Editing an antibody Fv against a muconolactone isomerase domain protein

The target is a muconolactone isomerase domain-containing protein from Bacteroidota, possibly a single domain of it: MARLSGKIRCNFAYTIKHKIMENQKNNIPDFTTPTTKILAIGRWTEKGLNPETRLPVMTKEVPATVRLYLTGAIEMWYVKPDLSGVVFIMNVADVDTAHQLLEKLPLGQAGMMEFDYTPLGPITPLRFLLSEEDAA

The starting antibody Fv is: VH: QVQLQQSRAELARPGASVKMSCKASGYTDTYGNIQWVKQRPGQALEWIGYINPYFGATKNNQKFKDKATLTADKSSSTAYMQLSSLTSDDSAVYYCAREDDYDSYWGQGTTLTVSS VL: DIVLTQSPAILSVTPGDSVSLSCRASQSIYFFLHWYQQRSHESPRLLITYAPMLASGIPSRFSGNGSGTDFTLNINSVETEDFGMYFCQQDLLDPDTFGGGTKLEIK

Predicted structure:
């Protein structure tokens, strides 16, 4: 067991790097991660920039988004402080599903918001902190 | 009271095109979508697509991408659907509909008959 | 596309009977399931929305339940105006899809 000292953070990073190099020599580790969430970053379209037309759609957007949240499909959601858009973390496994769900919301149906999607998954390199030698 | 009035029954020949209408009245909220639905006897109802007459946004069921064209006139609160390259499979009743929270409003339907 | 399968296709009953109509989805649609009534020569009429929610102006003898893939429409004490077609619809994912319908007819 490494000493519990102020160097634990440095030893931790060194250990991960060292394990990766060992696996590349004997067996190439699978660093791929399954998609388990989708990050969706929304931005206003030109149609969504007029507050007078946006507001009536927003009154319908909130209840519709709550319904989607209650399915568990939305894990977390935020607005950007500059009000330039919204951010969703979605519990879906592919971009097409995330896109379809968000496009069914009133802002999507009005053509007022577009999203950039980024698939996310578990941090698979953390597996190198798990030793099979300890399990034996 | 919200009402959707659809255009009269159409009789057409194969290969022709028809354009049917759906006029909305009684709304205080003009921002809702107009849905279009096909109903053939003995078959499941089919969603064709929607149009938002105020914002101009449309979405078509991929099955109807080359068959149905959705347009609208914001000033008259009228949605239109044009069906092209008609075949006997296009013979059906076509409905327009709008949903408001816990309500659904449907037009009376437009019957299209395509015969040779 | 999400397939909605309704059963039975035909249900013959006497006024006053209570009945249940089934709708099954080919994949989870959570609670995004709606029920419509269509009497002969009429437009569809919304009965139930978002699985259990009663639509405006619909009598309380109608009720819905279910989530995920299995849904039920219940009619307690069928009245003569209740005869007609009943169909379910999902709007979770495009394209919106409909069940094939259940005909409720007088025995």
């Amino acid at each position: 067991m490494a000493r519990l000292s102020g160097k634990i953070r440095c030893n931790f990073a060194y250990t991960i790097k060292h394990k990766i190099m060992e696996n590349q020599k004997n067996n190439i580790p699978d660093f791929t991660t399954p998609t388990t969430k989708i990050l969706a970053i929304g931005r206003w379209t030109e149609k969504g920039l007029n507050p007078e037309t946006r507001l009536p759609v927003m009154t319908k957007e909130v209840p519709a988004t709550v319904r989607l949240y209650l399915t568990g499909a939305i894990e977390m959601w935020y607005v950007k402080p500059d009000l330039s858009g919204v951010v969703f973390i979605m519990n879906v496994a592919d971009v097409d599903t995330a896109h379809q769900l968000l496009e069914k919301l009133p802002l999507g149906q009005a053509g007022m918001m577009e999203f950039d999607y980024t698939p996310l998954g578990p941090i698979t390199p953390l597996r190198f902190l798990l030793s099979e030698e300890d399990a034996a | 009271q919200v009402q959707l009035q659809q255009s009269r029954a159409e009789l057409a020949r194969p290969g022709a095109s028809v354009k049917m209408s759906c006029k909305a009245s009684g709304y205080t909220d003009t921002y809702g979508n107009i849905q279009w639905v096909k109903q053939r006897p003995g078959q499941a109802l089919e969603w064709i697509g929607y149009i938002n007459p105020y914002f101009g946004a449309t979405k078509n069921n991929q099955k109807f991408k080359d068959k149905a064209t959705l347009t609208a006139d914001k000033s008259s609160s009228t949605a239109y659907m044009q069906l092209s390259s008609l075949t006997s499979d296009d013979s059906a009743v076509y409905y327009c509909a709008r949903e408001d929270d816990y309500d659904s409003y449907w037009g009376q339907g437009t019957t299209l008959t395509v015969s040779s | 596309d999400i397939v909605l399968t309704q059963s039975p296709a035909i249900l013959s009953v006497t006024p006053g009977d209570s009945v249940s109509l089934s709708c099954r989805a080919s994949q989870s649609i959570y609670f995004f399931l709606h029920w419509y009534q269509q009497r002969s020569h009429e437009s569809p009429r919304l009965l139930i929305t978002y699985a259990p929610m009663l639509a405006s102006g619909i009598p309380s003898r109608f009720s819905g339940n279910g989530s995920g893939t299995d849904f039920t429409l219940n009619i307690n004490s069928v009245e003569t105006e209740d005869f007609g077609m009943y169909f379910c619809q999902q709007d979770l994912l495009d394209p919106d899809t409909f069940g094939g319908g259940t005909k409720l007819e007088i025995k």

The site is a mostly helical surface of mixed charged, polar and nonpolar residues. VH lies against target Thr53, Pro56, Val57 and Lys60 and the stretch around Ala110, while VL covers Arg67 to Thr71 and Gln100 to Lys104. Residues are numbered sequentially along each chain, with antibody residues marked VH or VL. Every structure and outcome here is a computed prediction, and none rests on measurement. Each variant is made from, and compared with, the best design so far, called the template.

1. VH Phe55Tyr adds a hydroxyl to a CDR-H2 ring that packs against target Thr53, Val57, Ala110 and Met112. The variant is predicted to bind about as well as the template, which stays. Tyrosine hydrogen bonds to the Thr53 backbone and keeps the other packing, so the new bond may only repay the cost of taking a hydroxyl out of water.

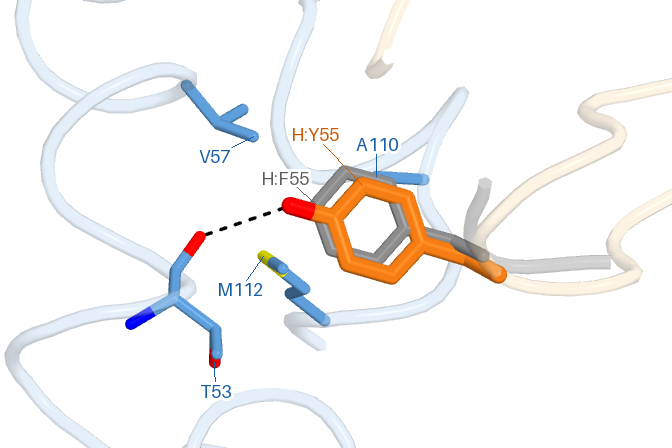
VH Phe55Tyr with target Thr53, Val57, Ala110 and Met112, showing the old side chain in gray, the new in orange and target residues in blue. Only one of the repeated predictions is pictured each time, with dashes for its possible hydrogen bonds; some don't hold up in repeat predictions, and the text doesn't count them.

2. VL Phe31Leu replaces a CDR-L1 ring that rests on target Arg67, Leu70 and Thr71. This variant is predicted to bind worse and is dropped. It cannot be placed reliably on the target. Leucine is also hydrophobic, but perhaps lacks the broad, flat face needed to span these residues.

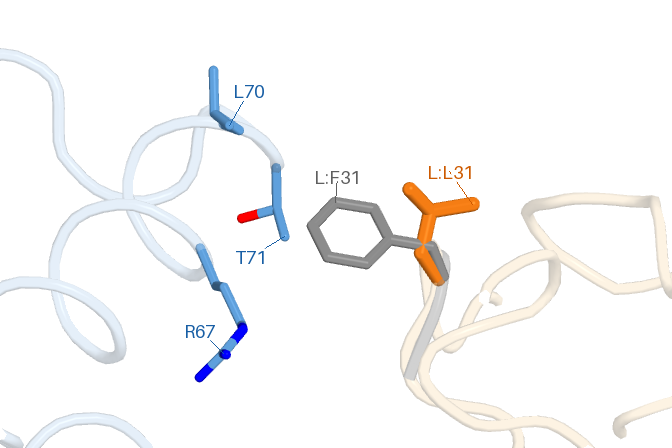
VL Phe31Leu, laid onto the template's pose, with target Arg67, Leu70 and Thr71.

3. VL Tyr50Val and VL Asp96Leu come together. The CDR-L2 tyrosine packs against target Arg67, and the CDR-L3 aspartate forms a salt bridge with Lys104. The pair is predicted to bind far worse and is discarded. No dependable binding geometry emerges. Losing either the ring or the charge could be responsible, and this variant cannot separate them.

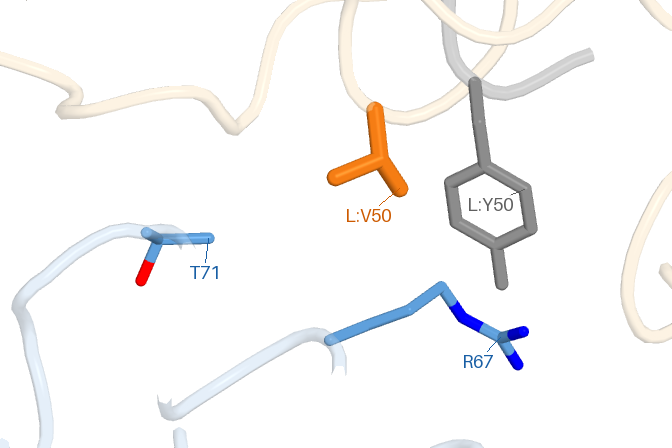
VL Tyr50Val, one edit of the pair, with target Arg67 and Thr71.

4. VH Tyr102Asp puts an acid in CDR-H3, where the tyrosine only grazes target Arg67. Predicted binding is essentially unchanged, and the template stands. The aspartate finds no lasting partner on the target, suggesting that an opposite charge nearby is of little use unless it is positioned to pair.

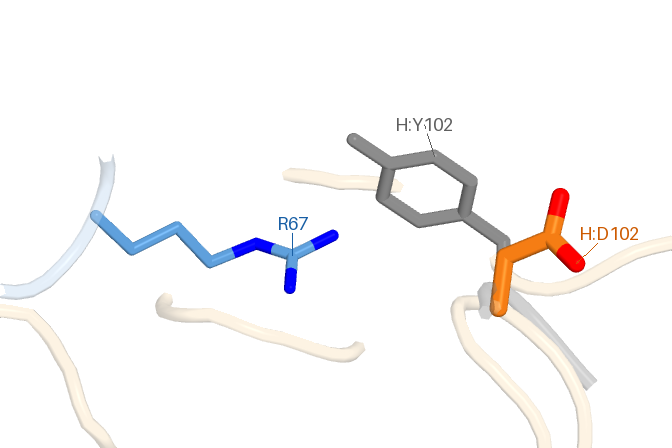
VH Tyr102Asp with target Arg67.

5. VH Tyr31Asn shortens a CDR-H1 side chain that lies on target Pro56. The variant is predicted to bind much like the template and is not adopted. Asparagine still touches Pro56 and hydrogen bonds to its backbone, so this contact apparently does not require a ring.

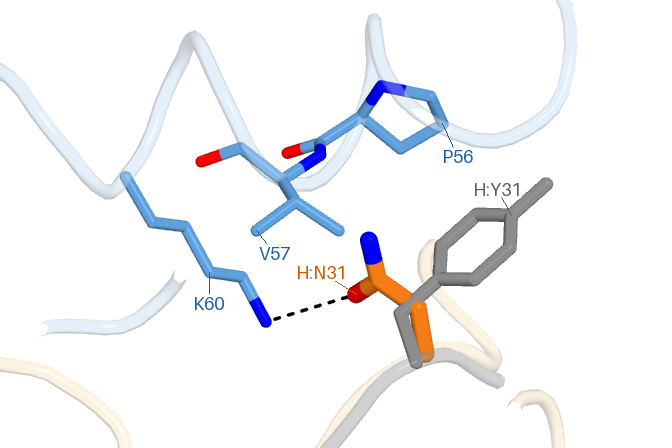
VH Tyr31Asn with target Pro56, Val57 and Lys60.

6. VL Tyr50Leu exchanges the ring against target Arg67 for a branched side chain. The result is predicted to bind far worse, and tyrosine stays. Its placement on the target is uncertain. An aromatic face can interact favorably with arginine's flat, charged guanidinium group, which neither leucine nor valine can match. Loss of the ring could therefore explain variant 3 too, leaving the role of VL Asp96 unresolved.

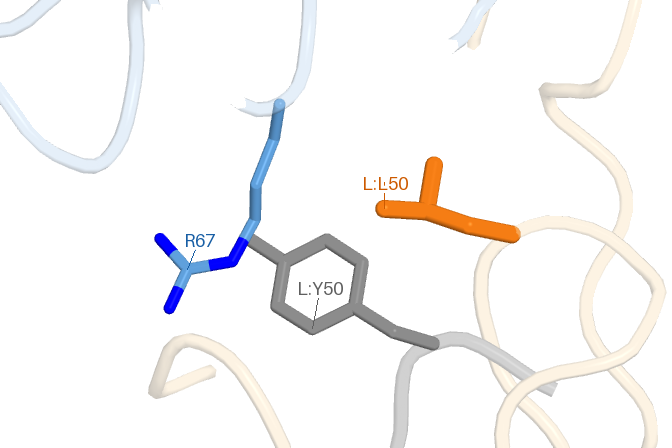
VL Tyr50Leu with target Arg67.

7. VH Ala57Arg lengthens a small CDR-H2 residue that touches target Ala110. This variant is predicted to bind better and becomes the template. Arginine forms a salt bridge with Glu103, hydrogen bonds to the Gly108 backbone and packs along Gln109 and Ala110. The gain probably comes from reaching polar groups that a methyl cannot.

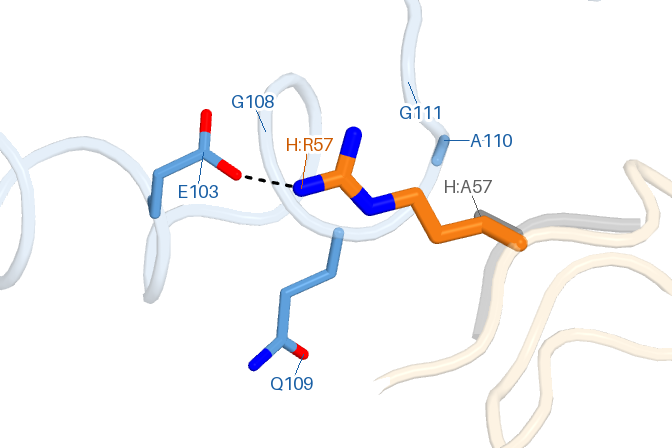
VH Ala57Arg with target Glu103, Gly108, Gln109, Ala110 and Gly111.

8. VL Asp91Ser alters a CDR-L3 residue whose backbone hydrogen bonds to target Lys104. With serine, the Fv is predicted to bind far worse, so the edit is rejected. No convincing complex is found. Serine has the same backbone atoms, so that bond alone does not explain the loss. The aspartate may support the loop's shape or supply negative charge near the lysine.

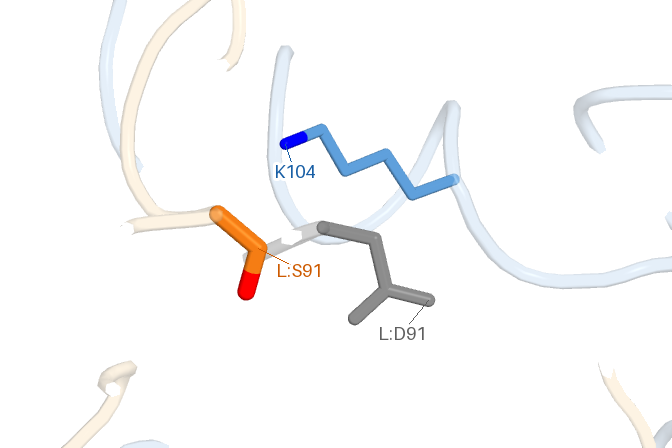
VL Asp91Ser with target Lys104.

9. VL Tyr30Arg and VL Leu93Gln change a CDR-L1 ring on target Thr71 and a CDR-L3 leucine on Gln100 and Leu101. Together they give a variant predicted to bind far worse, and neither is kept. The modelled complex is too uncertain to interpret. Both edits make a packing residue more polar, and the arginine may also be repelled by target Arg67, but neither can be singled out.

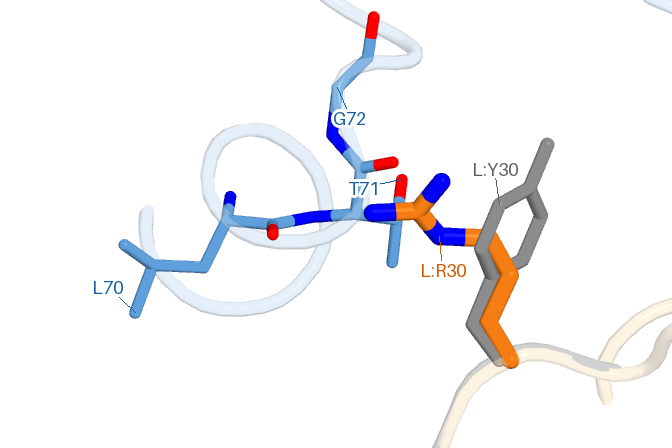
VL Tyr30Arg, one edit of the pair, laid onto the template's pose with target Leu70, Thr71 and Gly72.

10. VH Tyr102Trp enlarges the ring at the fringe of target Arg67, while VL Asp91Asn neutralizes the residue whose backbone meets Lys104. The combination is predicted to bind far worse and is set aside. It has no trustworthy orientation on the target. Variant 8 makes the loss of aspartate a plausible cause, although crowding by tryptophan cannot be excluded.

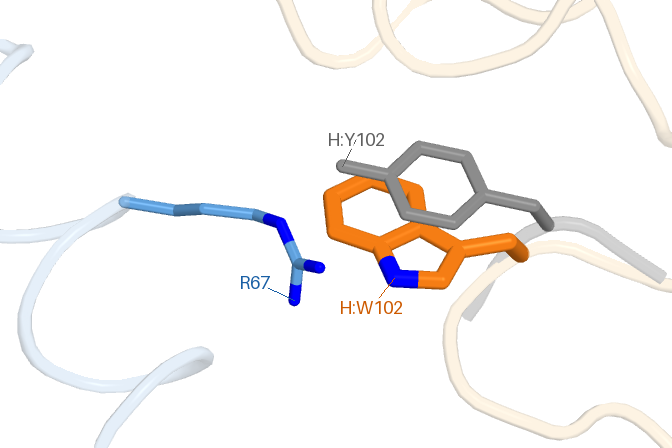
VH Tyr102Trp, one edit of the pair, laid onto the template's pose with target Arg67.

11. VL Asp94Tyr replaces a CDR-L3 aspartate that forms a salt bridge with target Lys104. The variant is predicted to bind better, and it takes over as template, carrying VH Arg57. Tyrosine packs on Glu103 and Lys104 and hydrogen bonds to Gln109, while its backbone bonds to Gln100. Elsewhere, VH Lys59 pairs with Glu103, VH Tyr50 bonds to the Gln109 backbone, and VH Tyr31 reaches Val57. These contacts seem to outweigh the lost bridge, perhaps because VL Asp96 already pairs with Lys104 and an acid is removed from beside Glu103.

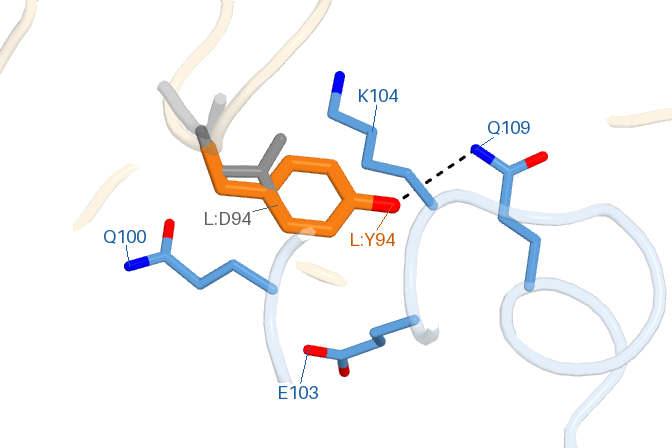
VL Asp94Tyr with target Gln100, Glu103, Lys104 and Gln109.

12. VL Asp91Tyr puts a ring on the residue whose backbone bonds to target Lys104. This one is predicted to bind worse, so aspartate remains. The backbone bond survives, and VL Tyr50 even gains a hydrogen bond to Arg67, so the contacts do not account for the decline. As with serine, an indirect role for the aspartate side chain seems likely.

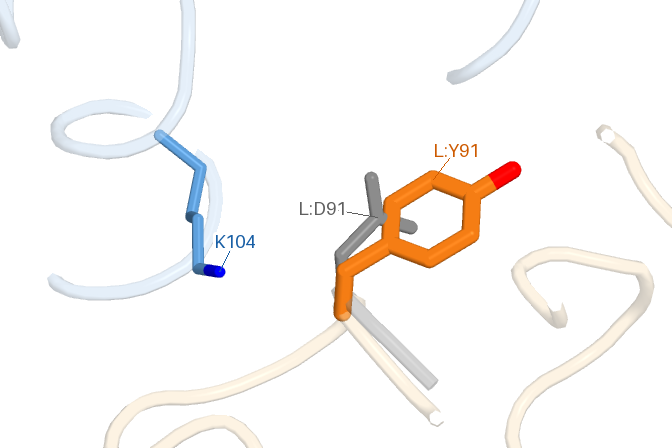
VL Asp91Tyr with target Lys104.

13. VH Tyr31Phe removes the hydroxyl from a ring that now packs on target Thr53, Pro56 and Val57. The variant is predicted to bind neither better nor worse to any clear degree, and the template is retained. Phenylalanine touches the same residues, suggesting that the hydroxyl contributes little.

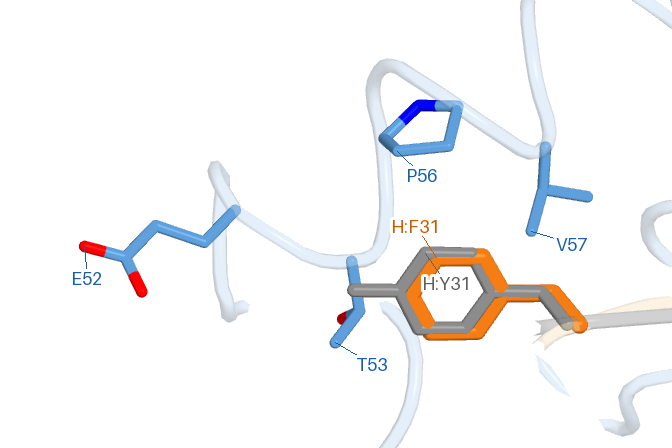
VH Tyr31Phe with target Glu52, Thr53, Pro56 and Val57.

14. VH Phe55Thr and VH Arg57Gln change CDR-H2 together. The phenylalanine packs on target Thr53, Val57, Ala110 and Met112, with its backbone bonded to Lys47, and the arginine pairs with Glu103 and runs along Gly108 to Ala110. The pair is predicted to bind better and forms the new template.

Threonine keeps the Lys47 bond, packs on Ala110 and hydrogen bonds to its backbone. Glutamine bonds to Lys47 and lies along Gln109, Ala110 and Gly111. VH Asn52 now touches Ala110, while VH Tyr54 packs on Val57 and bonds to the Thr53 backbone. In exchange, VH Tyr31 leaves Thr53 and Val57, and VL Tyr94 loses its Gln100 bond. The smaller residues may let the loop settle closer, with VH Lys59 still serving Glu103, but the credit belongs to the pair.

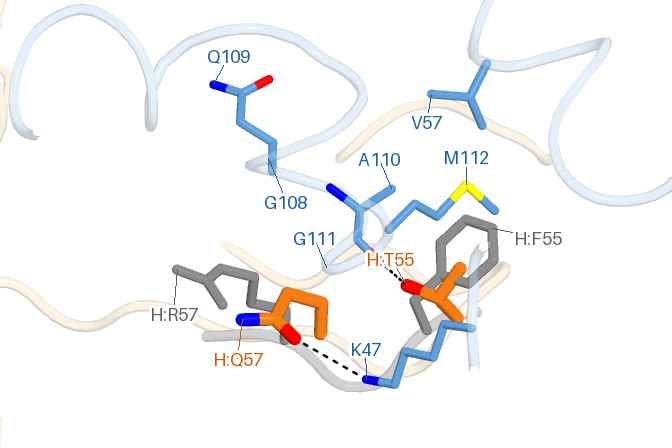
VH Phe55Thr and VH Arg57Gln with target Lys47, Val57 and Gly108 through Met112.

15. VL Asp91Tyr and VL Tyr94Gln both alter CDR-L3. The aspartate's backbone bonds to target Lys104, and the tyrosine packs on Glu103 and Lys104 and bonds to Gln109. This combination is predicted to bind far worse and goes no further. Its position on the target is unresolved. VL Asp91Tyr was unfavorable alone in variant 12, and losing the ring at 94 may add to the cost.

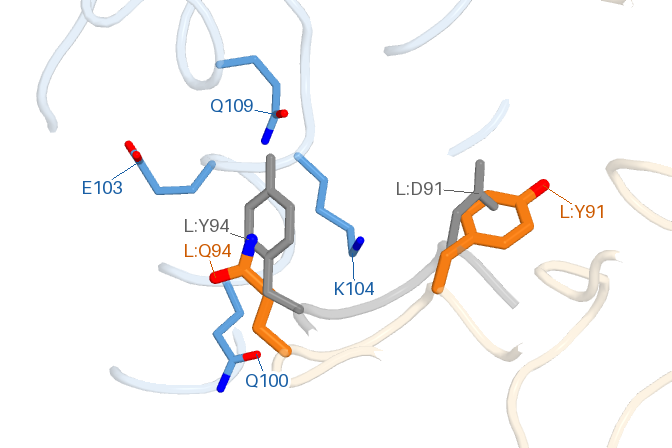
VL Tyr94Gln and VL Asp91Tyr with target Gln100, Glu103, Lys104 and Gln109.

16. VL Tyr94Ile puts a branched hydrocarbon in place of the ring that lies on target Glu103 and Lys104 and bonds to Gln109. The Fv is then predicted to bind far worse, and tyrosine is retained. No reliable model of the complex results. Isoleucine offers neither tyrosine's hydroxyl nor the earlier aspartate's charge, and probably suits these polar neighbors poorly.

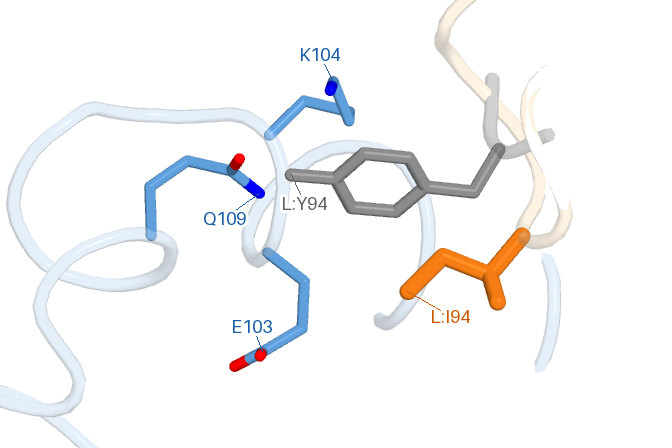
VL Tyr94Ile with target Glu103, Lys104 and Gln109.

17. VH Tyr31Phe is tried on the current template, where the tyrosine touches only target Pro56. The variant is predicted to bind about the same and is not carried forward. Phenylalanine adds packing on Thr53, but VH Tyr54 loses its Thr53 backbone bond and its packing on Val57 and Met112. The changes may offset one another.

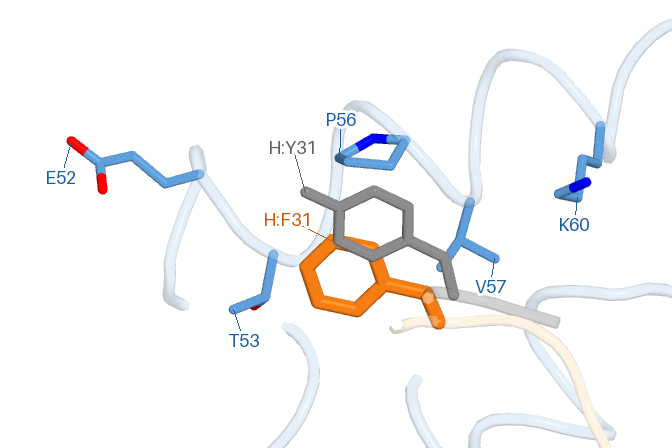
VH Tyr31Phe with target Glu52, Thr53, Pro56, Val57 and Lys60.

The best design overall is variant 14, which differs from the start by VH Phe55Thr, VH Ala57Gln and VL Asp94Tyr. It is predicted to bind far better than the starting Fv, although confidence in its modelled interface is only moderate.

Its sequence is: VH: QVQLQQSRAELARPGASVKMSCKASGYTDTYGNIQWVKQRPGQALEWIGYINPYTGQTKNNQKFKDKATLTADKSSSTAYMQLSSLTSDDSAVYYCAREDDYDSYWGQGTTLTVSS VL: DIVLTQSPAILSVTPGDSVSLSCRASQSIYFFLHWYQQRSHESPRLLITYAPMLASGIPSRFSGNGSGTDFTLNINSVETEDFGMYFCQQDLLYPDTFGGGTKLEIK

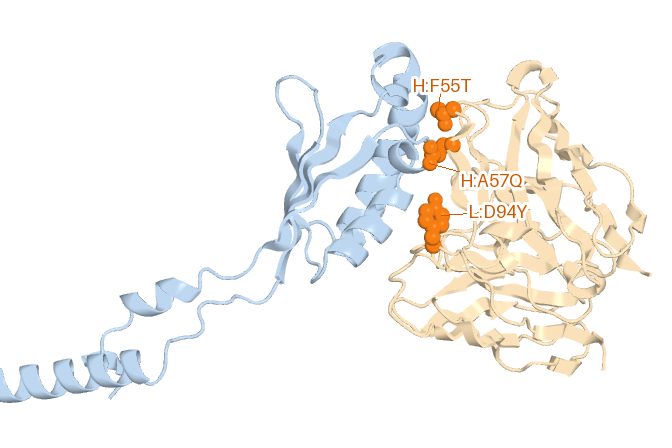
The whole final complex, with the target in pale blue, the Fv in pale orange and side chains that differ from the start as orange spheres.

Against this target, the predictions favor aromatic rings at VL 31 and VL 50 on the surface around Arg67, with VL Tyr30, VL Phe32 and a salt bridge from VH Asp101 completing that patch. Around target Lys104 they favor aspartate at VL 91, probably for an indirect role, and tyrosine at VL 94, which both packs and reaches Gln109. Near target Lys47 and Ala110 they favor neutral hydrogen-bonding side chains, threonine at VH 55 together with glutamine at VH 57, beside the ring of VH Tyr54.

VH Asp29, VH Lys59 and VL Asp96 complement target Lys60, Glu103 and Lys104 respectively, and VL Leu92 and VL Leu93 cover Leu101, though none of these is tested alone. VH 31 is tolerant, and VH 102 accepts aspartate, with little predicted gain at either. The predictions argue against aliphatic replacements for the rings at VL 31, 50 and 94, against replacing VL Asp91, and against combining arginine at VL 30 with glutamine at VL 93.